Designing a minibinder for ribosomal protein L30e

The target is 50S ribosomal protein L30e, a component of the large ribosomal subunit, from a Candidatus Aenigmatarchaeota archaeon. Its binding site spans the N-terminal helix, neighbouring strands and loops, and part of a later helix. The binder has 82 residues and three helices.

Target sequence: MYIKVIFMKAANIIKDALKNKKLIIGTRTVTRGIKNGLVDTVIFASNCPEYIKSDLNYYAKITGMKLMEFEGNSAKLGETCGKPFNILVVGIKR

Starting binder: SNALAEALLIAAVLRYVLREVIAIILKLARKKGASKKQIKELIRTRKRIEKHWSRKGKNGEAFDLENDKNVDEVERLFEKYQ

Backbone model:
Amino acid sequence: MYIKVIFMKAANIIKDALKNKKLIIGTRTVTRGIKNGLVDTVIFASNCPEYIKSDLNYYAKITGMKLMEFEGNSAKLGETCGKPFNILVVGIKR
Amino acid sequence: SNALAEALLIAAVLRYVLREVIAIILKLARKKGASKKQIKELIRTRKRIEKHWSRKGKNGEAFDLENDKNVDEVERLFEKYQ
Repeated sequence: MYIKVIFMKAANIIKDALKNKKLIIGTRTVTRGIKNGLVDTVIFASNCPEYIKSDLNYYAKITGMKLMEFEGNSAKLGETCGKPFNILVVGIKR
Repeated sequence: SNALAEALLIAAVLRYVLREVIAIILKLARKKGASKKQIKELIRTRKRIEKHWSRKGKNGEAFDLENDKNVDEVERLFEKYQ
């Protein structure tokens, strides 16, 4: 019972973010959002540089934000977000 | 398109939640004195489910979590070790 609800809620966060345009795009913009307390979830591309992942892990530890790997490189993540450029990091606003 | 975007992002989030939930189950199992074989089976189950959901994401498949046998399996494992 509880386990099923947890997974369903997580999927609904993505559906809501896409429907309500709660995605923020790009390392700089996402980092600024994290520092301003505006970010609930961060998703990074498989080829995200270690120095960026290290910073994101630190922020996840101190803020409690969710940090996840996207199964695809930055070209695929950019395509997924409907952008003609590579994207290393996306965030979901609170 | 939007369906592929949704599937890929949902797969990422489901893998994250799966890892968190399995970590809890592993802690409970160890507390109950689970064997090395039982611990290995939990880790193998996590990896199998991760692979399955990754494939669905890459294929743009919809997730029906109310009827997902993998979610049922995780719930059963949680009940077993709580």

All structures and outcomes here are predictions from a structural model, and none has been verified by experiment. Each variant is made from, and compared with, the best binder so far, called the working design. Edits always refer to binder residues.

1. How do Leu14Met and Glu75Leu affect binding? Negatively, the model predicts. In the binder's first helix, methionine at 14 rests against target Phe7, as leucine does. In the third helix, Glu75 touches target Met1 and Ile3 and hydrogen-bonds to the Met1 backbone, whereas leucine keeps only Ile3. Losing that polar link may be the cost, though the two edits cannot be separated. The starting binder remains the working design.

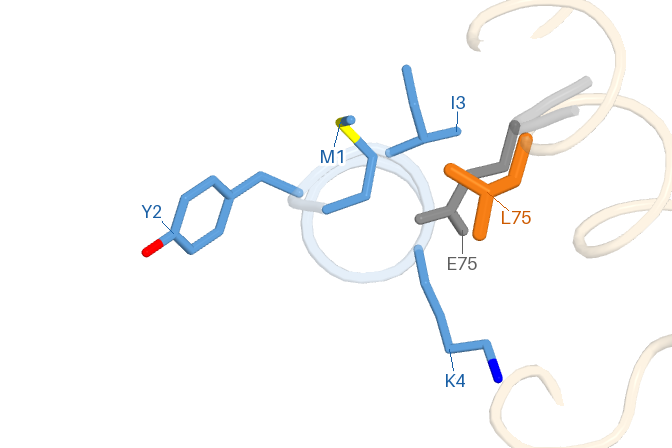
Glu75Leu beside target Met1, Tyr2, Ile3 and Lys4, with the old side chain in gray, the new one in orange and target residues in blue. Throughout, dashed lines are the polar contacts of just the one model drawn; some don't hold up in repeat predictions, and the text doesn't count them.

2. Do Ile10Trp and Ser54Gly reduce how well the binder holds onto the target? Yes, the predicted hold is greatly reduced, and the model cannot place the binder reliably. In the working design, Ile10 lies against target Ala11, Ile14 and Lys15, while Ser54, in the second helix, hydrogen-bonds to target Glu71. Tryptophan may be too bulky between the two helices, and glycine both removes a hydroxyl and tends to loosen a helix. Neither edit is kept.

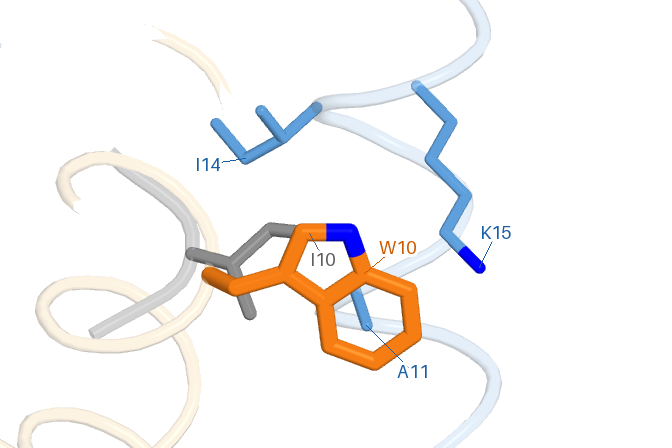
Ile10Trp near target Ala11, Ile14 and Lys15, with the variant laid onto the earlier design's pose.

3. Do Leu8Ala and Asp72Asn confer improved recognition of the target? Yes, predicted recognition improves. Alanine at 8, in the first helix, still touches target Phe70, so leucine's extra bulk seems unnecessary. In the third helix, Asp72's salt bridge to target Lys4 gives way to a neutral hydrogen bond from asparagine. A closer fit beside Phe70 is plausible, but the contacts do not show which edit helps. Both enter the working design.

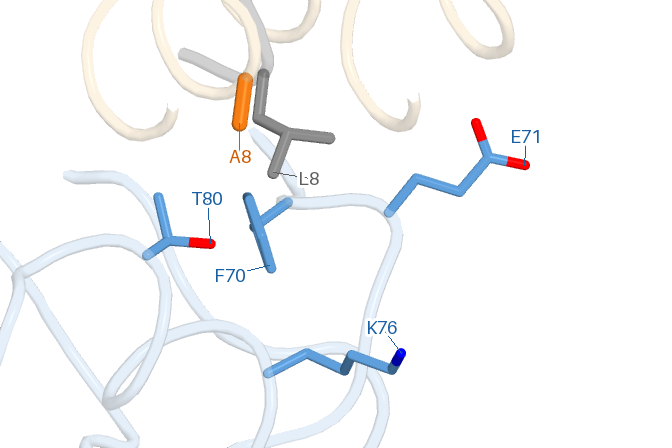
Leu8Ala with target Phe70, Glu71, Lys76 and Thr80.

4. Before Glu66Phe and Glu75Met go on an order sheet, do they hurt binding? Yes, predicted binding suffers badly. Loop residue 66 keeps its backbone hydrogen bond to target Lys4 and its contact with target Met8. Residue 75 stays on target Ile3 but trades Met1 for Lys4. These small shifts hardly explain so large a drop; perhaps it matters that two acids are removed near a positively charged lysine and the target's amino terminus. The working design stands.

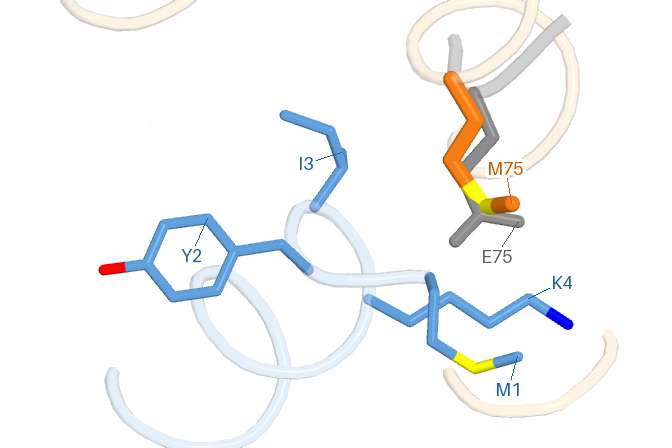
Glu75Met with target Met1, Tyr2, Ile3 and Lys4.

5. Weaker or stronger: the binder with Leu9Met and Phe78Arg? Weaker, by prediction. Leu9, in the first helix, nestles against target Ile14 and Leu23; methionine keeps Ile14 but reaches Thr80 in place of Leu23. Arginine at 78 still touches target Ile3, though it brings a charge to a greasy partner. Binder Asn72 loses its bond to target Lys4, and new contacts from binder Val71 and Glu75 to the target's N-terminal residues evidently do not compensate. Both edits are dropped.

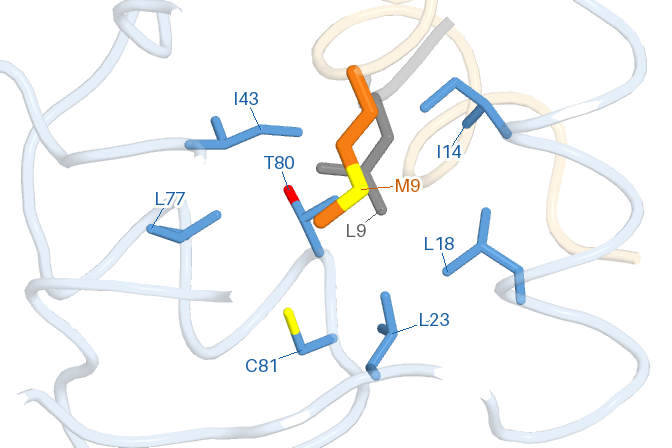
Leu9Met among target Ile14, Leu18, Leu23, Ile43, Leu77, Thr80 and Cys81.

6. What is the impact of Leu18Glu, Lys58Tyr and Glu75Tyr on binding? Strongly negative, the model predicts, with no dependable binding arrangement. Beforehand, binder Leu18 touches target Phe7, Lys58 forms a salt bridge with target Glu71, and Glu75 lies against target Met1 and Ile3. A carboxylate is a poor substitute for leucine against a nonpolar ring, but either tyrosine could share the blame. The working design is unchanged.

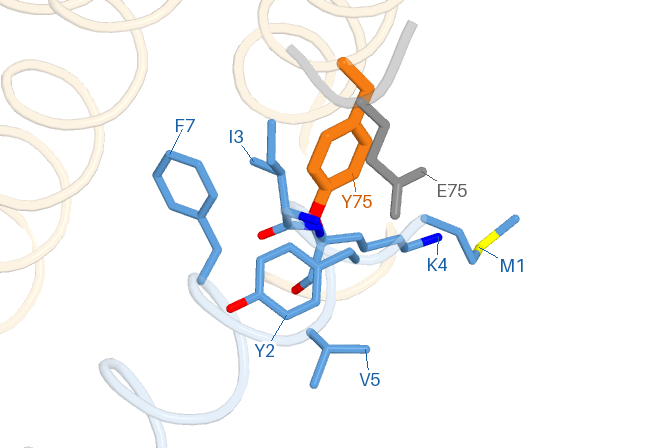
Glu75Tyr with target Met1, Tyr2, Ile3, Lys4, Val5 and Phe7.

7. Do Arg15Ile, Tyr16Gln and Leu42Ile loosen the binder's hold? Yes, the modelled hold is reduced. Arg15 only grazes target Glu69 and Glu71, and isoleucine makes no lasting contact. Glutamine at 16 still meets target Met68, but without tyrosine's broad ring. Position 42, in the second helix, has no regular target partner either way. Binder Glu66 also slips off target Met8. Losing the ring, or the positive charge near two acids, may explain the decline, and the variant is set aside.

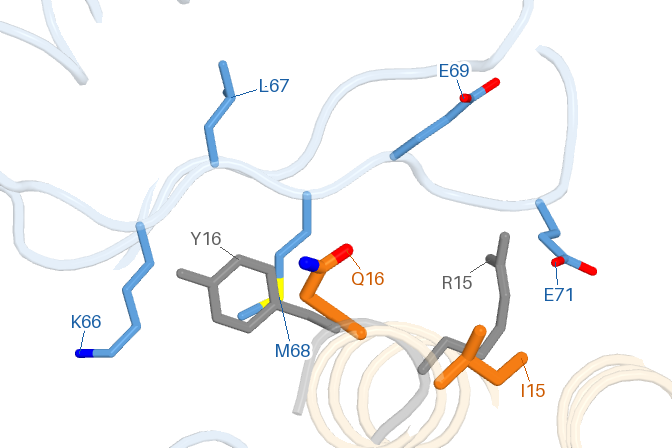
Tyr16Gln and Arg15Ile beside target Lys66, Leu67, Met68, Glu69 and Glu71.

8. Do Ala5Arg, Ala8Val and Glu75Leu improve recognition? No, predicted recognition worsens sharply. Arginine at 5 extends alanine's contact with target Thr80 to Leu18 and Cys81, and hydrogen-bonds to the Thr80 and Cys81 backbone. Valine at 8 adds target Thr80 to Phe70. At the other end, leucine at 75 gives up target Met1, and binder Glu66 loses target Met8. The larger residues may wedge the first helix out of place, or the missing acid may dominate. None is carried forward.

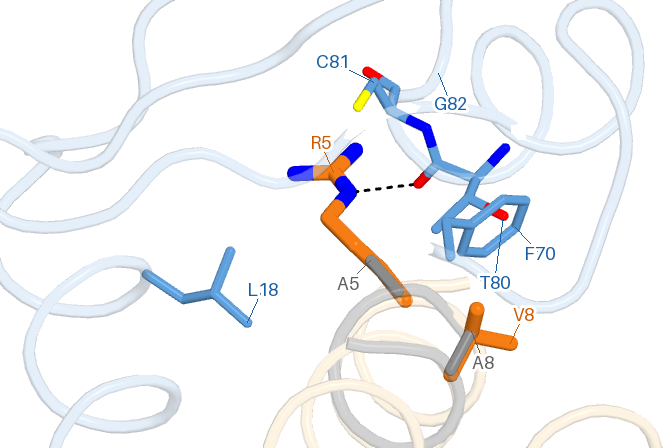
Ala5Arg and Ala8Val with target Leu18, Phe70, Thr80, Cys81 and Gly82.

9. Would ordering Lys58Leu and Phe78Met mean giving up any binding? No, the pair is predicted to be essentially neutral. Leucine at 58 gives up the salt bridge to target Glu71 and touches target Lys76 instead, while binder Ser54 stays against Glu71 without its hydrogen bond. Methionine at 78 covers target Ile3, as phenylalanine does. Those polar links to Glu71 therefore look dispensable, perhaps because water competes for them. With no gain, the working design stays.

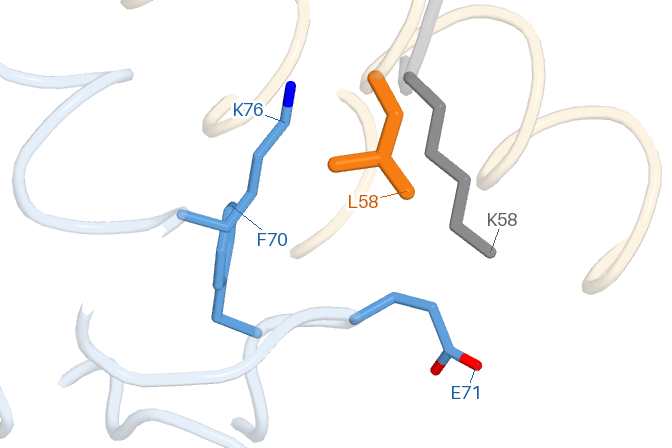
Lys58Leu near target Phe70, Glu71 and Lys76.

10. Is the binder weaker or stronger with Leu9Ile, Val21Thr and Glu66Ser? Much weaker, in the model. Isoleucine at 9 keeps target Ile14 and Leu23, threonine at 21 settles on target Ile3, and serine at 66 retains the backbone bond to target Lys4 but loses Met8. Although binder Phe63 gains a backbone bond to target Lys15, binder Glu6, Ile10 and Asn72 lose their links to target Lys15, Ala11 and Lys4, respectively. Such scattered losses suggest a shifted fit, and the edits are discarded.

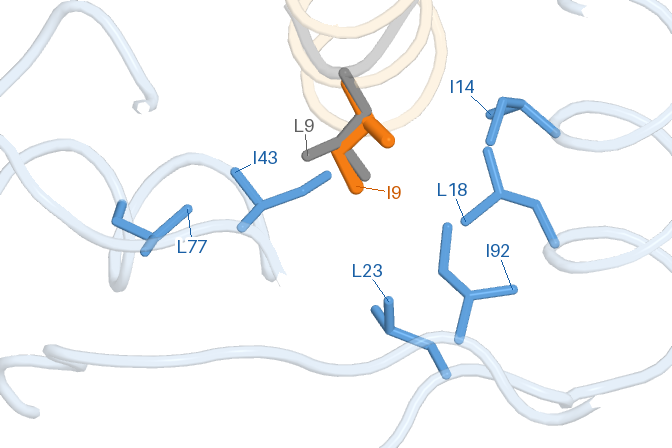
Leu9Ile among target Ile14, Leu18, Leu23, Ile43, Leu77 and Ile92.

11. How would you describe the effect of Leu9Phe and Leu14Ile? Very negative, the model predicts, and it settles on no trustworthy complex. The original leucines meet target Ile14 and Leu23 from position 9, and target Phe7 from position 14. Both replacements are hydrophobic, so shape is the likelier problem: phenylalanine is larger and flatter, and isoleucine branches closer to the backbone. The working design keeps both leucines.

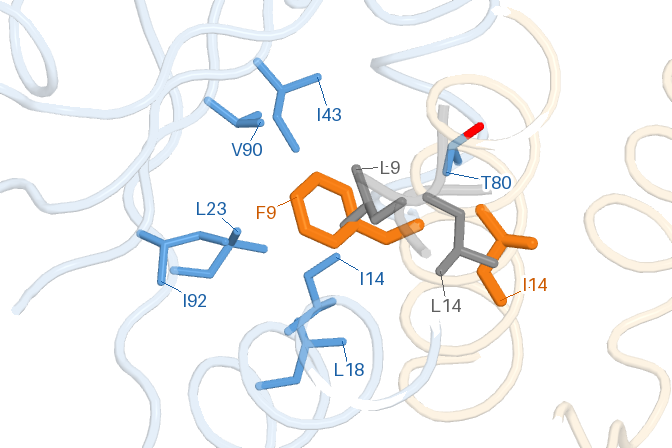
Leu9Phe and Leu14Ile with target Ile14, Leu18, Leu23, Ile43, Thr80, Val90 and Ile92.

12. Do Ser1His, Ala5Thr and Val17Ile lessen the binder's grip? Yes, the computed grip is weaker. Histidine at the binder's tip loses serine's faint contact with target Thr80. Threonine at 5 adds target Leu18 and a hydrogen bond to the Thr80 backbone, and isoleucine at 17 spreads from target Phe7 to Ile6 and Ala10. These mostly richer contacts do not explain the decline, and the working design is retained.

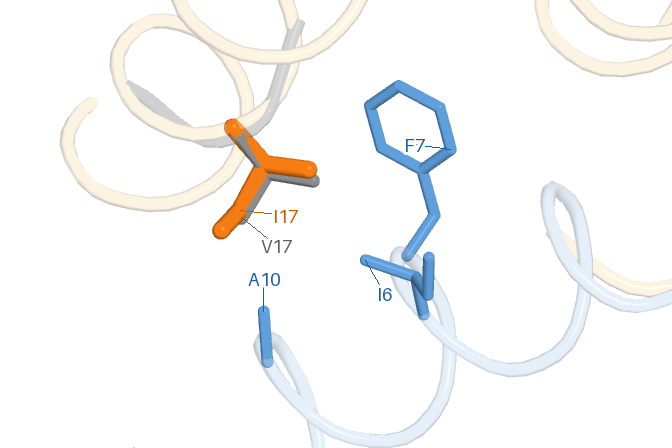
Val17Ile against target Ile6, Phe7 and Ala10.

13. Is the target better recognized with Leu18Phe, Val74Asn and Glu75Phe? No, predicted recognition is far worse, and the binder's position becomes uncertain. In the working design, Leu18 touches target Phe7, Val74 touches target Ile3, and Glu75 meets target Met1 and Ile3. Two new rings could crowd this stretch of the target's first helix, while asparagine puts a polar amide against a nonpolar side chain. All three edits are left behind.

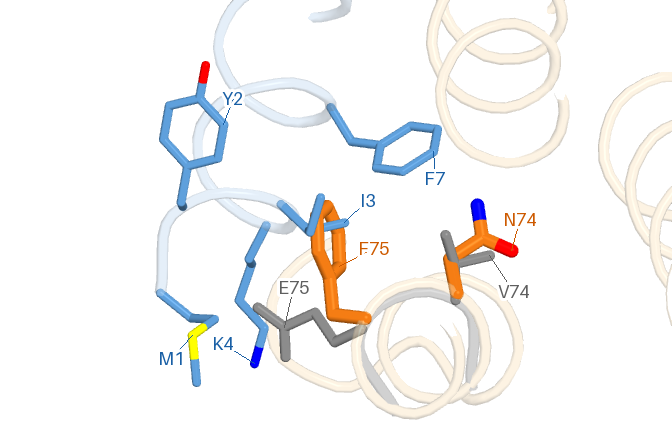
Glu75Phe and Val74Asn near target Met1, Tyr2, Ile3, Lys4 and Phe7, with the variant laid onto the earlier design's pose.

14. Before anyone orders Tyr16Ile and Glu75Leu, do they harm binding? Yes, binding is expected to suffer greatly. Isoleucine at 16 still touches target Met68, but leucine at 75 loses target Ile3 and merely brushes Met1. Every hydrophobic replacement of Glu75 so far accompanies a decline, which suggests that this spot prefers a polar group, although the loss of Tyr16's ring may also count. The working design does not change.

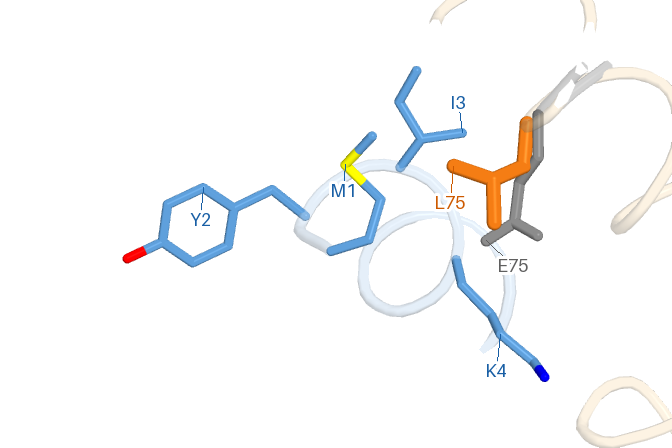
Glu75Leu beside target Met1, Tyr2, Ile3 and Lys4.

15. Weaker or stronger with Ala12Thr, Lys58Gln and Phe78Tyr? Much stronger, the model predicts. Ala12, in the first helix, only skims target Met68, Glu69 and Phe70, whereas threonine reaches target Ile43. Glutamine at 58 gives up the salt bridge to target Glu71, and tyrosine at 78 keeps a ring on target Ile3. Elsewhere, binder Leu4 gains target Thr80, Val21 settles onto target Ile3, and Tyr16 hydrogen-bonds to the target's Glu69 backbone. Threonine may fill a small gap and seat the helix better, but its share is not isolated. All three edits join the working design.

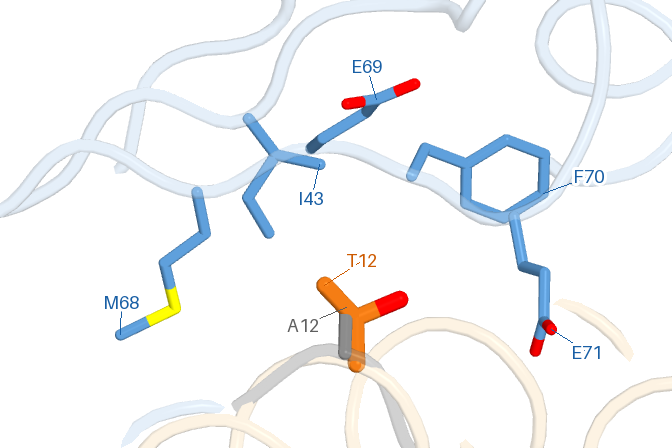
Ala12Thr with target Ile43, Met68, Glu69, Phe70 and Glu71.

16. What do Leu4Tyr, Ala8Phe and Leu65His do to binding? Their predicted impact is strongly negative. Tyrosine at 4 stays on target Thr80, and phenylalanine at 8 extends beyond target Phe70 to Lys76 and Thr80. In the loop, histidine at 65 keeps target Met8 but loses Phe7. Binder Ala5 also leaves target Leu18, and Glu66 loses its backbone bond to target Lys4. Extra bulk at 8 and poorer nonpolar cover for Phe7 are both plausible causes. The variant is not kept.

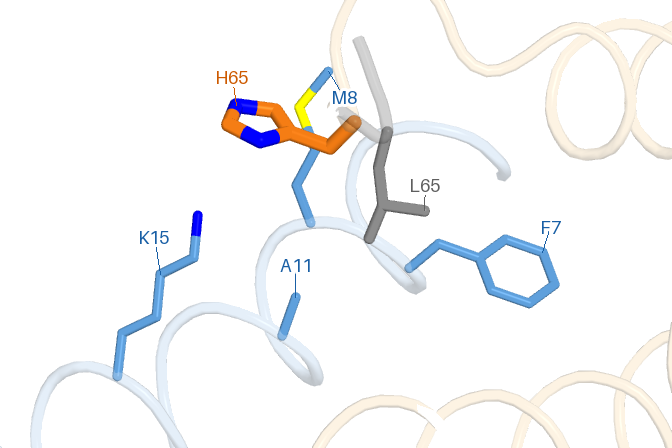
Leu65His with target Phe7, Met8, Ala11 and Lys15.

17. Do Ala5Leu, His52Asn and Gln58Lys reduce the hold on the target? No, the predicted hold is about the same. Leucine at 5 adds target Leu23 and Cys81 to Leu18 and Thr80, while binder Ala8 loses target Phe70. Position 52, in the second helix, has no consistent target contact before or after. Lysine at 58 restores the salt bridge to target Glu71 without an overall gain, again suggesting that this bridge matters little. The working design stays as it is.

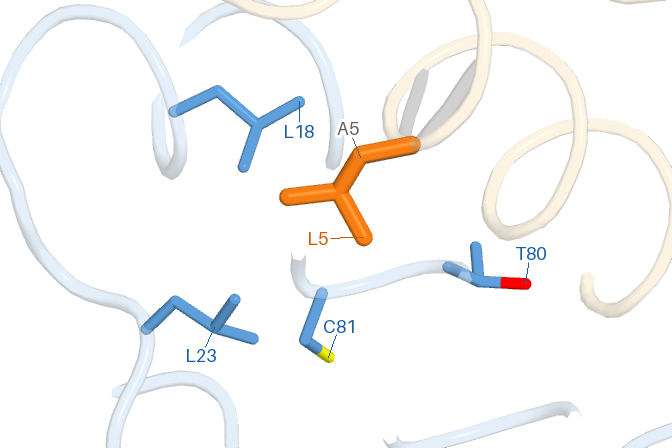
Ala5Leu with target Leu18, Leu23, Thr80 and Cys81.

18. Do Leu9Tyr and Glu75Tyr confer better recognition? No, modelled recognition worsens. Tyrosine at 9 goes beyond target Ile14 and Leu23 to Leu18, Ile43, Phe70, Leu77 and Thr80, hydrogen-bonding to the last. However, binder Thr12 moves from target Ile43 to Met68, and Val21 leaves target Ile3. Tyrosine at 75 keeps only target Ile3, losing glutamate's hydrogen bonds to the Met1 and Tyr2 backbone. Any benefit from the fuller pocket seems outweighed, and neither edit is adopted.

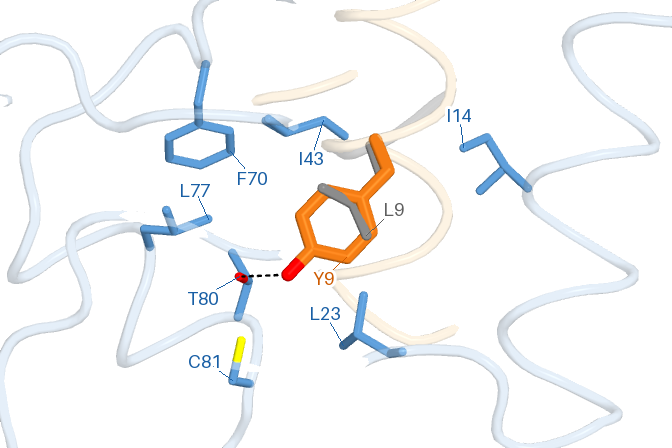
Leu9Tyr among target Ile14, Leu23, Ile43, Phe70, Leu77, Thr80 and Cys81.

The best design overall is variant 15, which carries Leu8Ala, Ala12Thr, Lys58Gln, Asp72Asn and Phe78Tyr. It is predicted to bind far better than the starting binder, and its interface is modelled with confidence.

Final binder: SNALAEAALIATVLRYVLREVIAIILKLARKKGASKKQIKELIRTRKRIEKHWSRKGQNGEAFDLENDKNVNEVERLYEKYQ

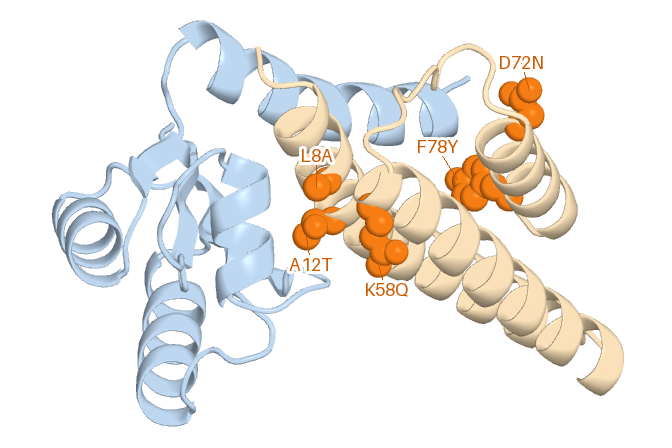
The whole final complex, with the target in pale blue, the binder in pale orange and the side chains that differ from the start as orange spheres.

What does this target want from a binder? The predictions favor a closely fitted hydrophobic surface along its first helix. Binder Leu14, Val17, Leu18, Val21, Trp53, Leu65, Val71 and Val74 surround target Phe7, while Leu9, Ile10 and Val13 cover target Ile14. They also favor a small residue at 8 beside target Phe70, threonine at 12 against target Ile43, tyrosine at 16 on target Met68, and an uncharged side chain such as tyrosine at 78 on target Ile3. At the target's N-terminus, they favor polar partners: Glu75 for the exposed backbone, and Glu66 and Asn72 near Lys4. Position 58 appears more forgiving, with no clear need for a salt bridge.

The predictions argue against replacing Glu75 with a hydrophobic or aromatic residue, reshaping Leu9 or Leu14, enlarging Ala8, and putting polar groups into the cluster around target Phe7. Because every variant combines edits, these preferences are inferred from patterns. Throughout, the favored designs are those that fit well along the whole site, and extra contacts at one position are no guarantee of that.